Nanobody variants against a Bacteroides glycosyltransferase

A serine on one of the target's helices sits at the heart of this site, with an isoleucine and a leucine close by offering hydrophobic surface. The target is a glycosyltransferase family 2 protein from Bacteroides, and the binder is a nanobody. All structures and outcomes here come from a structural model, so they are plausible predictions that no experiment has checked.

Target sequence: SPLISVIVPVYNAENYVAKTIDSVLDQTYRNFELILVDDGSEDQTKDILIKYASLHSRIKLICQSNQGQNRARETGANMAAGEYLFFLDADDLIKPLTLQALVDSSDNCRSDLVVSNIFL

Starting nanobody: QVQLVESGGGMVQPGGSLRLSCAASGFTFSDYDMSWVRRAPGKGPEWVSYISNDGSYTIYADSVKGRFTISRDNAKNTLYLQMNSLKPEDTALYYCARRANSQYDDETYWGQGTQVTVSS

A model of the two together, with the target as the first chain:
């Protein structure tokens, strides 16, 4: 089972980031890490991310000064250990089978590199 | 290797106080943010408090705000939780947790826990 790195760049997302994180934690495919990159949030976002990271060993939290969403994605990708990368916006939800479907699709087209940016 | 050893738990009457300690070894303590997490009988883990690596930023769960104080002494590699005005609902096994540090590409680590029991 390949490791999937779910990368979520986050900025001022206090009203929706918890639901996004919950949708990743609820995935039926269990071999994932969740990398949250707080891009210098000024609202309650960082406190929410710290709470989740404190409760779930699969969550990594990286904090940086505000440098924009592309830099935050790059920061997360540089720390990813997964064979597959999956970028998720902080205000998007994924259905429980989303990561499993990604793995099933890559198995049917097996290659040395599965393109994680198919969801950009 | 990484060790986190909690102590200071015990039995106390409602309204009483306890001070928990967490002795850290096997890593550079001052590089890591730390948290306290508790698990009441029959319940899942509940995040209690967080402190940044240099001690400059602290966060508390609403249920303990104003009653508990997190602190650290980086010279002694020790994390503390001062618990005042204890209530029966504070009864739990209390864990110290080291959050992953992105610079070291490591994982969150948990101690063994120390029991706090608040009863008449």
């Amino acid at each position: 089972s390949p490791l999937i790195s779910v990368i979520v760049p986050v900025y001022n997302a206090e009203n929706y980031v918890a639901k996004t994180i919950d949708s990743v934690l609820d995935q039926t495919y269990r071999n994932f890490e969740l990398i949250l990159v707080d891009d210098g949030s000024e609202d309650q976002t960082k406190d929410i991310l710290i709470k989740y990271a404190s409760l779930h060993s699969r969550i990594k939290l990286i904090c940086q000064s505000n440098q924009g969403q592309n830099r935050a994605r790059e920061t997360g990708a540089n720390m990813a250990a997964g064979e597959y990368l999956f970028f998720l916006d902080a205000d998007d939800l994924i259905k429980p089978l989303t990561l499993q479907a990604l793995v099933d699709s890559s198995d049917n087209c097996r290659s040395d590199l599965v393109v994680s940016n198919i969801f950009l | 290797q990484v060790q986190l050893v909690e102590s200071g738990g015990g039995m106390v009457q409602p309204g009483g106080s306890l001070r928990l300690s967490c002795a850290a070894s096997g890593f550079t303590f001052s590089d890591y943010d730390m948290s306290w997490v508790r698990r009441a009988p029959g319940k899942g883990p509940e995040w209690v408090s967080y402190i940044s690596n240099d001690g400059s930023y602290t966060i508390y769960a609403d249920s303990v705000k104003g009653r508990f104080t997190i602190s650290r002494d980086n010279a002694k590699n020790t994390l503390y939780l001062q618990m005042n005005s204890l209530k029966p609902e504070d009864t739990a096994l209390y864990y110290c947790a080291r959050r992953a540090n992105s610079q070291y590409d490591d994982e969150t680590y948990w101690g063994q826990g120390t029991q706090v029991t608040v009863s008449s």

Numbering runs sequentially along each chain, with no antibody scheme. The serine is target S54, which hydrogen bonds with S35 in the nanobody's CDR1. Framework residues V37, W47 and W110 gather around target L55. In CDR2, Y50 and I59 rest on target I50, and Y57 hydrogen bonds to target D47. In CDR3, D105 forms a salt bridge with target K60, and T108 lies against target S57. Each variant is built on, and compared with, the best so far, called the working design.

The variant with S35->T in CDR1 and D106->E in CDR3 comes out behind in the prediction. Beforehand, S35 bonds to target S54 and D106 only grazes target K60. The variant cannot be placed reliably, so its contacts are unknown. Threonine's extra methyl may crowd the serine, but either mutation could be responsible.

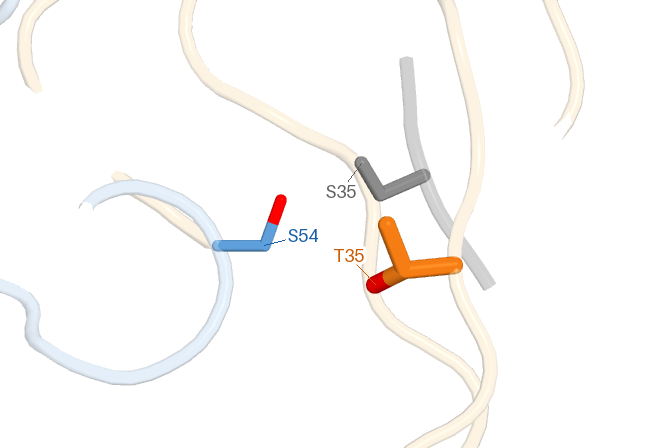
S35->T beside target S54, with the old side chain in gray, the new one in orange and the target in blue. These views use one predicted model apiece and draw its polar contacts as dashes; the discussion ignores those that don't recur across predictions.

S102->P, in CDR3, is predicted to stabilize the complex and enters the working design. Serine only brushes target I62 and M79, whereas proline settles against I62. Its nonpolar ring probably suits this hydrophobic patch, and it may also stiffen the loop.

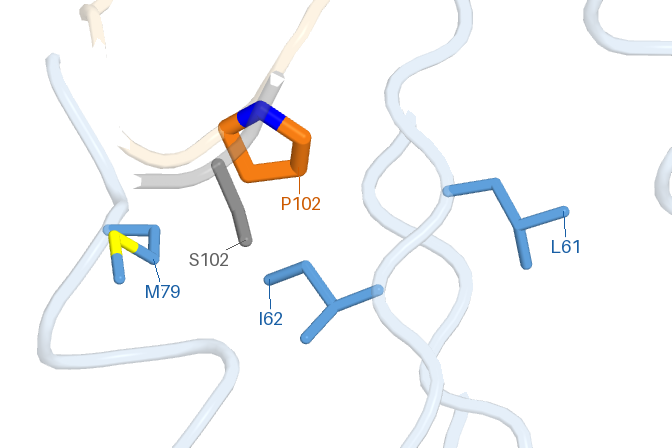
S102->P with target L61, I62 and M79.

A97->I, at the base of CDR3, comes out ahead in the prediction and is kept. Both side chains make only marginal contact with target S54, so the contacts don't explain the gain. The larger one might support the loop from within the nanobody.

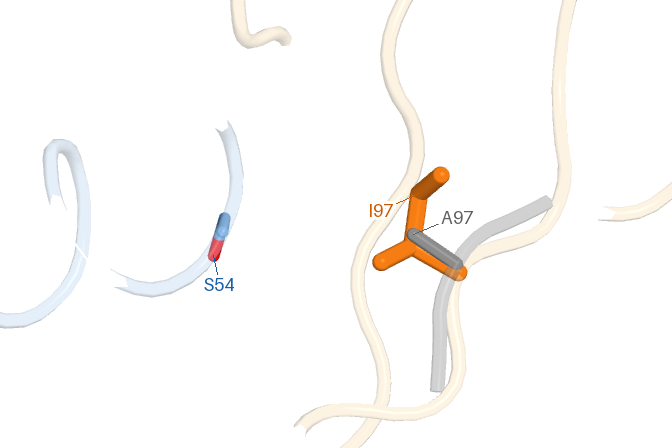
A97->I with target S54.

Together, S52->N in CDR2 and T108->N in CDR3 are expected to enhance affinity, and both carry forward. Position 52 has no lasting target contact before or after. Where T108 leans on target S57, N108 hydrogen bonds to the backbone of target A53 and S54, and through its own backbone to S57. An amide suits the exposed backbone groups at a helix end, which makes this the likelier source of the gain, though the pair isn't separated.

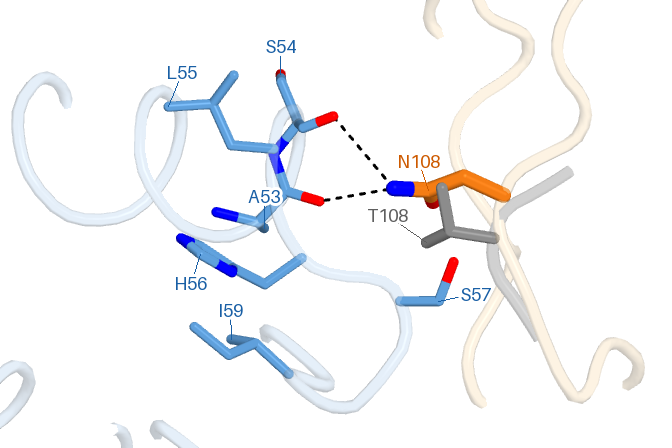
T108->N with target A53, S54, L55, H56, S57 and I59.

I97->V leaves the prediction about level, and I97 stays. Valine skims target S54 just as isoleucine does. Binder R99 loses its packing against that serine at no evident cost, so either branched residue seems adequate at 97.

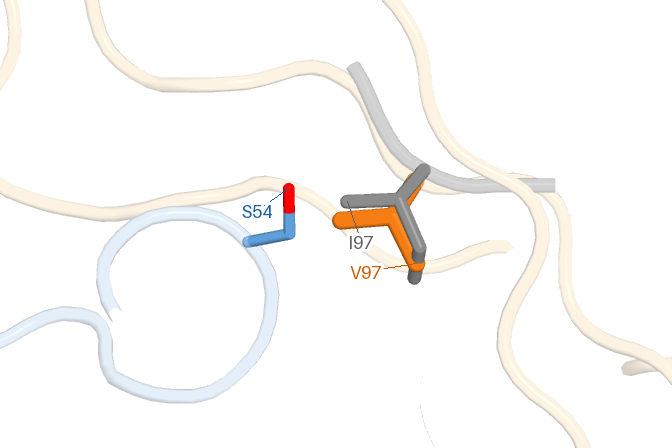
I97->V with target S54.

Combining Y57->L, I97->V and E107->D is predicted to destabilize the complex greatly. Leucine cannot make the tyrosine's hydrogen bond to target D47 and finds no steady substitute, while binder P102 loses its packing on target I62. Positions 97 and 107 remain at the fringes of target S54 and S57, respectively. Since I97->V alone is neutral, suspicion falls on the lost tyrosine, although E107->D may contribute.

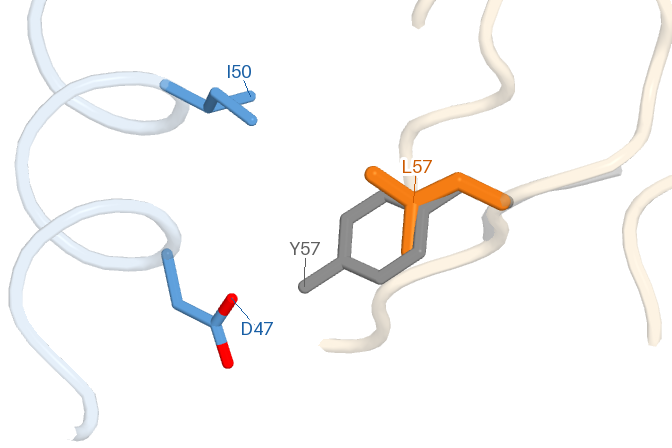
Y57->L with target D47 and I50.

Y50->W, in CDR2, comes out far behind in the prediction. Tyrosine lies against target I50, and with tryptophan the model finds no convincing arrangement of the complex. The bigger ring system may simply not fit beside the helix.

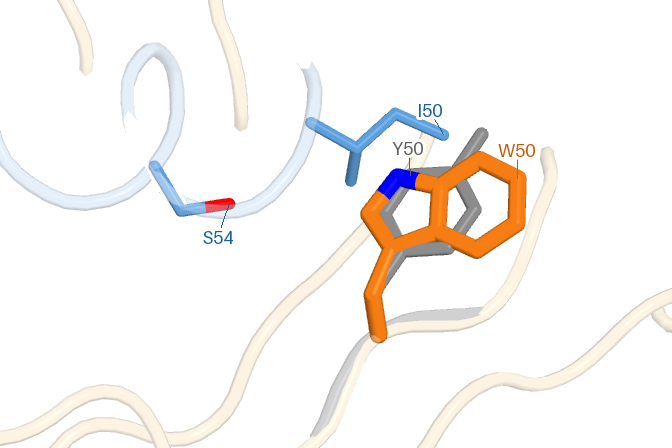
Y50->W laid onto the earlier design's pose, with target I50 and S54.

The CDR3 pair R99->L and Q103->F is expected to enhance affinity and joins the working design. Arginine rests on target S54, which leucine hardly reaches, and both residues at 103 lie against target M79. The contacts therefore show no obvious gain. Phenylalanine is a natural partner for methionine, and leucine may spare the cost of burying a charge, but neither mutation can be credited alone.

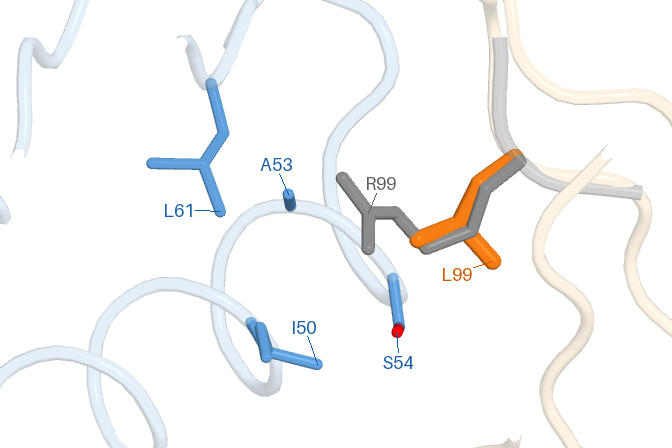
R99->L with target I50, A53, S54 and L61.

Y50->R is expected to reduce affinity sharply. It replaces the ring on target I50 with a flexible, charged side chain, and no dependable pose emerges. Taken with the tryptophan result, this suggests that the position needs both tyrosine's size and its uncharged face.

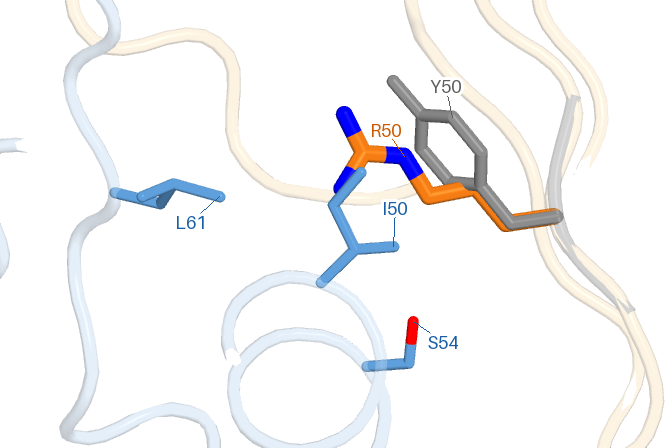
Y50->R laid onto the earlier design's pose, with target I50, S54 and L61.

A variant carrying F103->Q, E107->W and N108->T makes little difference to the prediction and isn't adopted. Q103 still meets target M79. E107 only grazes target S57, whereas W107 lies on target E33 and R58. Binder L99 also gains packing on target A53, and binder D106 a backbone hydrogen bond to target K60. However, T108 trades the asparagine's hydrogen bonds for simple contact with target S57, so gains and losses may cancel.

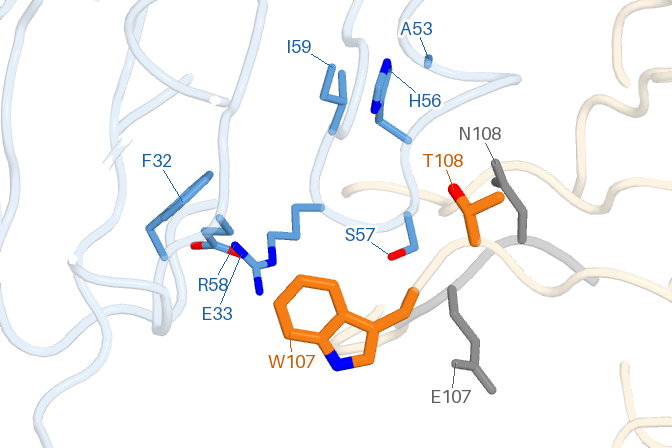
N108->T and E107->W with target F32, E33, A53, H56, S57, R58 and I59.

The combination D105->G, E107->W and N108->Q is predicted to stabilize the complex, and all three carry forward. By now D105 scarcely touches target K60, so glycine gives up little there. W107 leaves the glutamate's glancing contact behind and spreads over target E33, R58 and K60, whose long side chains offer a surface for its ring. Q108 hydrogen bonds to the backbone of target A53, S54 and S57 and also rests on S57. Elsewhere, binder Y57 gains packing on target K46 and I50, and binder L99 on target A53. The advantage plausibly comes from adding tryptophan while keeping an amide at 108, though glycine's flexibility could matter too.

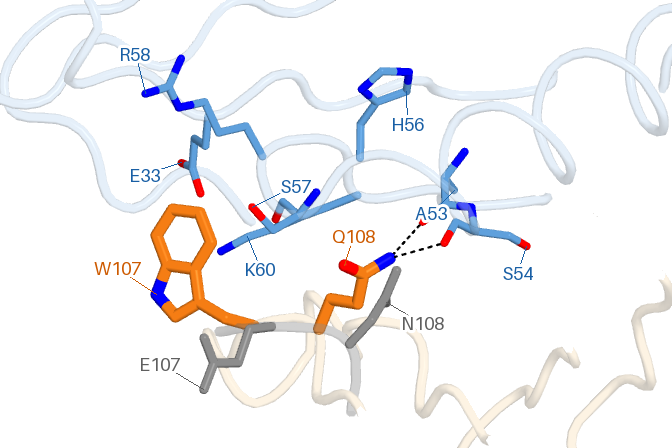
N108->Q and E107->W with target E33, A53, S54, H56, S57, R58 and K60.

I59->V, in the nanobody's CDR2, leaves predicted affinity essentially unchanged, so isoleucine stays. The shorter valine keeps contact with target D47 but loses target I50. Binder W47 picks up contact with I50, which may compensate.

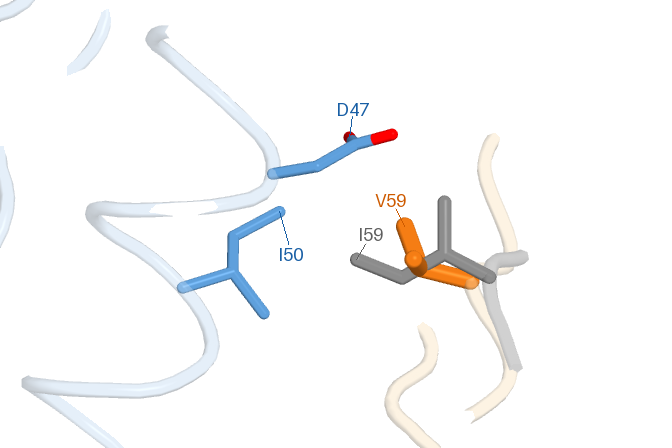
Binder I59->V with target D47 and I50.

Pairing Y57->F with G105->L is predicted to destabilize the complex severely. Y57 lies along target K46 and I50 and bonds to D47, while G105 sits just within reach of target K60. The variant has no trustworthy pose to inspect. Phenylalanine lacks the hydrogen-bonding hydroxyl, and leucine could crowd or strain CDR3, so either might account for the loss.

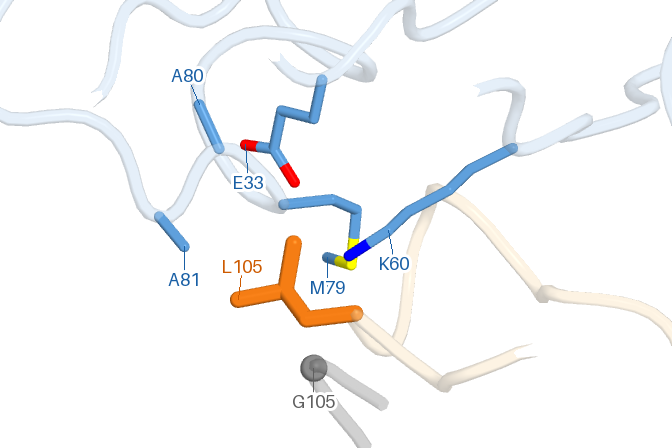
G105->L laid onto the earlier design's pose, with target E33, K60, M79, A80 and A81.

With D106->R and Q108->Y, the nanobody comes out behind in the prediction. In place of D106's backbone bond to target K60, arginine forms a salt bridge with target E33 and bonds to the backbone of target M79, but it also presses against the like-charged K60. Y108 lies on target S54, H56 and S57, keeping the bond to the S54 backbone while losing those to A53 and S57. Binder F103 gains target I62, but Y57 loses its packing on target K46, and W107 on target E33 and K60. Repulsion and lost contacts probably outweigh the new interactions.

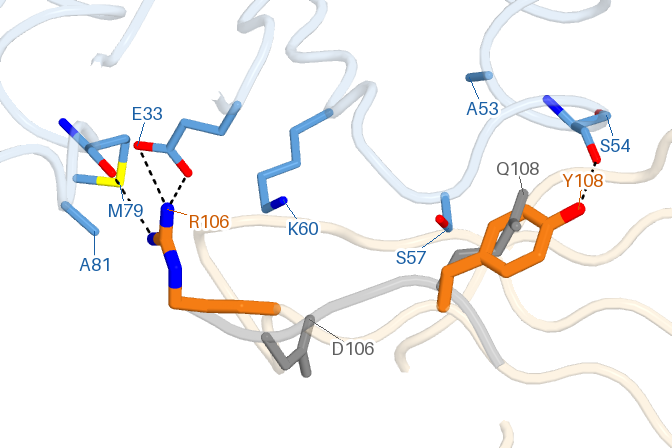
Q108->Y and D106->R with target E33, A53, S54, S57, K60, M79 and A81.

L99->S, in CDR3, is expected to reduce affinity substantially. In the working design, leucine now covers target A53 and S54, and with serine the model cannot place the nanobody with confidence. A small polar residue probably leaves a gap that leucine, or the long stem of the earlier arginine, can fill.

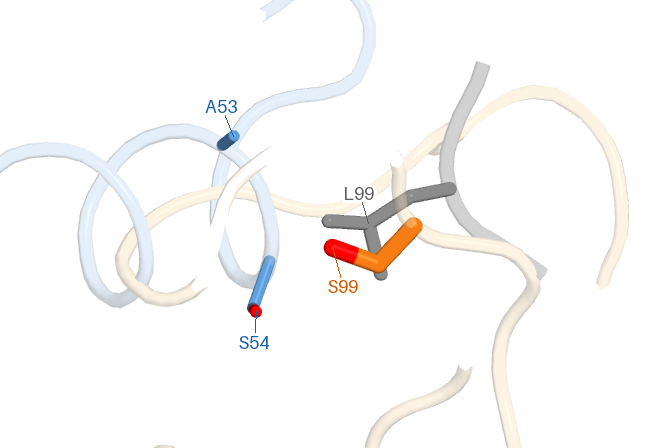
L99->S laid onto the earlier design's pose, with target A53 and S54.

S35->K together with Y57->E comes out far behind in the prediction. The nanobody adopts a different pose, in which position 35 bonds to the backbone of target A77 and A80 instead of to S54. E57 keeps none of the tyrosine's contacts with target K46, D47 and I50. Lysine may be too long for the original site, and glutamate may be repelled by D47, but the two effects can't be separated.

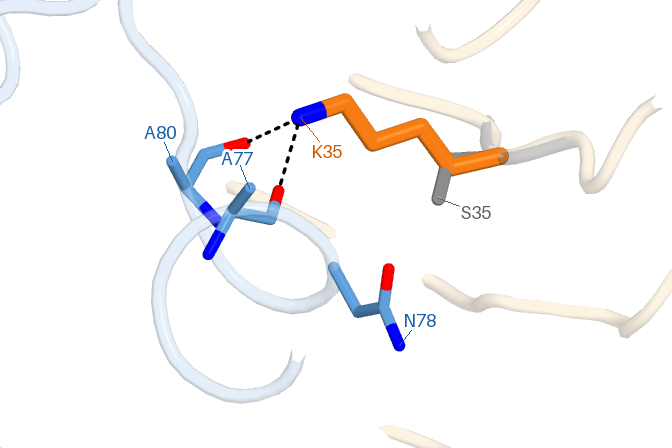
S35->K with target A77, N78 and A80, the old binder laid onto the new pose.

The best design overall is the working design formed by D105->G, E107->W and N108->Q, and it comes out far ahead of the start in the prediction. Relative to the start, it carries S52->N, A97->I, R99->L, S102->P, Q103->F, D105->G, E107->W and T108->Q.

Final nanobody: QVQLVESGGGMVQPGGSLRLSCAASGFTFSDYDMSWVRRAPGKGPEWVSYINNDGSYTIYADSVKGRFTISRDNAKNTLYLQMNSLKPEDTALYYCIRLANPFYGDWQYWGQGTQVTVSS

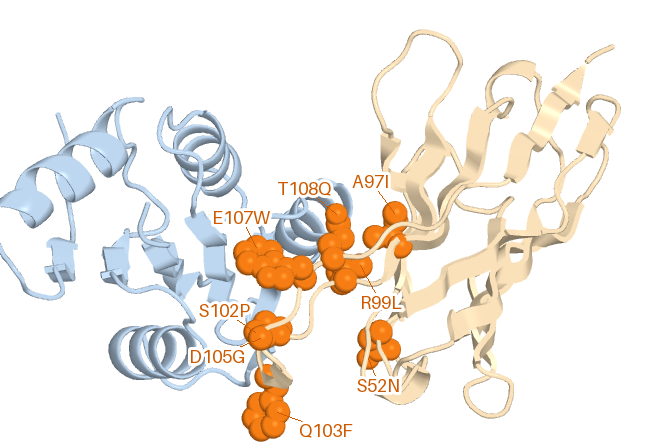
The whole final complex, with the target in pale blue, the binder in pale orange and side chains that differ from the start as orange spheres.

The predictions favor a binder that fits closely along the target helix. That means a small serine at 35 facing target S54, framework V37, P45 and W47 around target L55, and tyrosine at 50 against target I50. It also means tyrosine at 57 reaching target D47, and leucine at 99 over target A53 and S54. Isoleucine and valine serve about equally at binder positions 59 and 97. Further along CDR3, the predictions favor nonpolar P102 and F103 on the patch formed by target I62 and M79, tryptophan at 107 across target E33, R58 and K60, and an amide at 108 for the backbone at the helix end.

They most clearly disfavor tryptophan or arginine at binder position 50 and serine at 99. Replacing binder S35 or Y57, or putting a positive charge beside target K60, also looks risky, although that evidence, like the support for F103, W107 and Q108, comes only from combined mutations.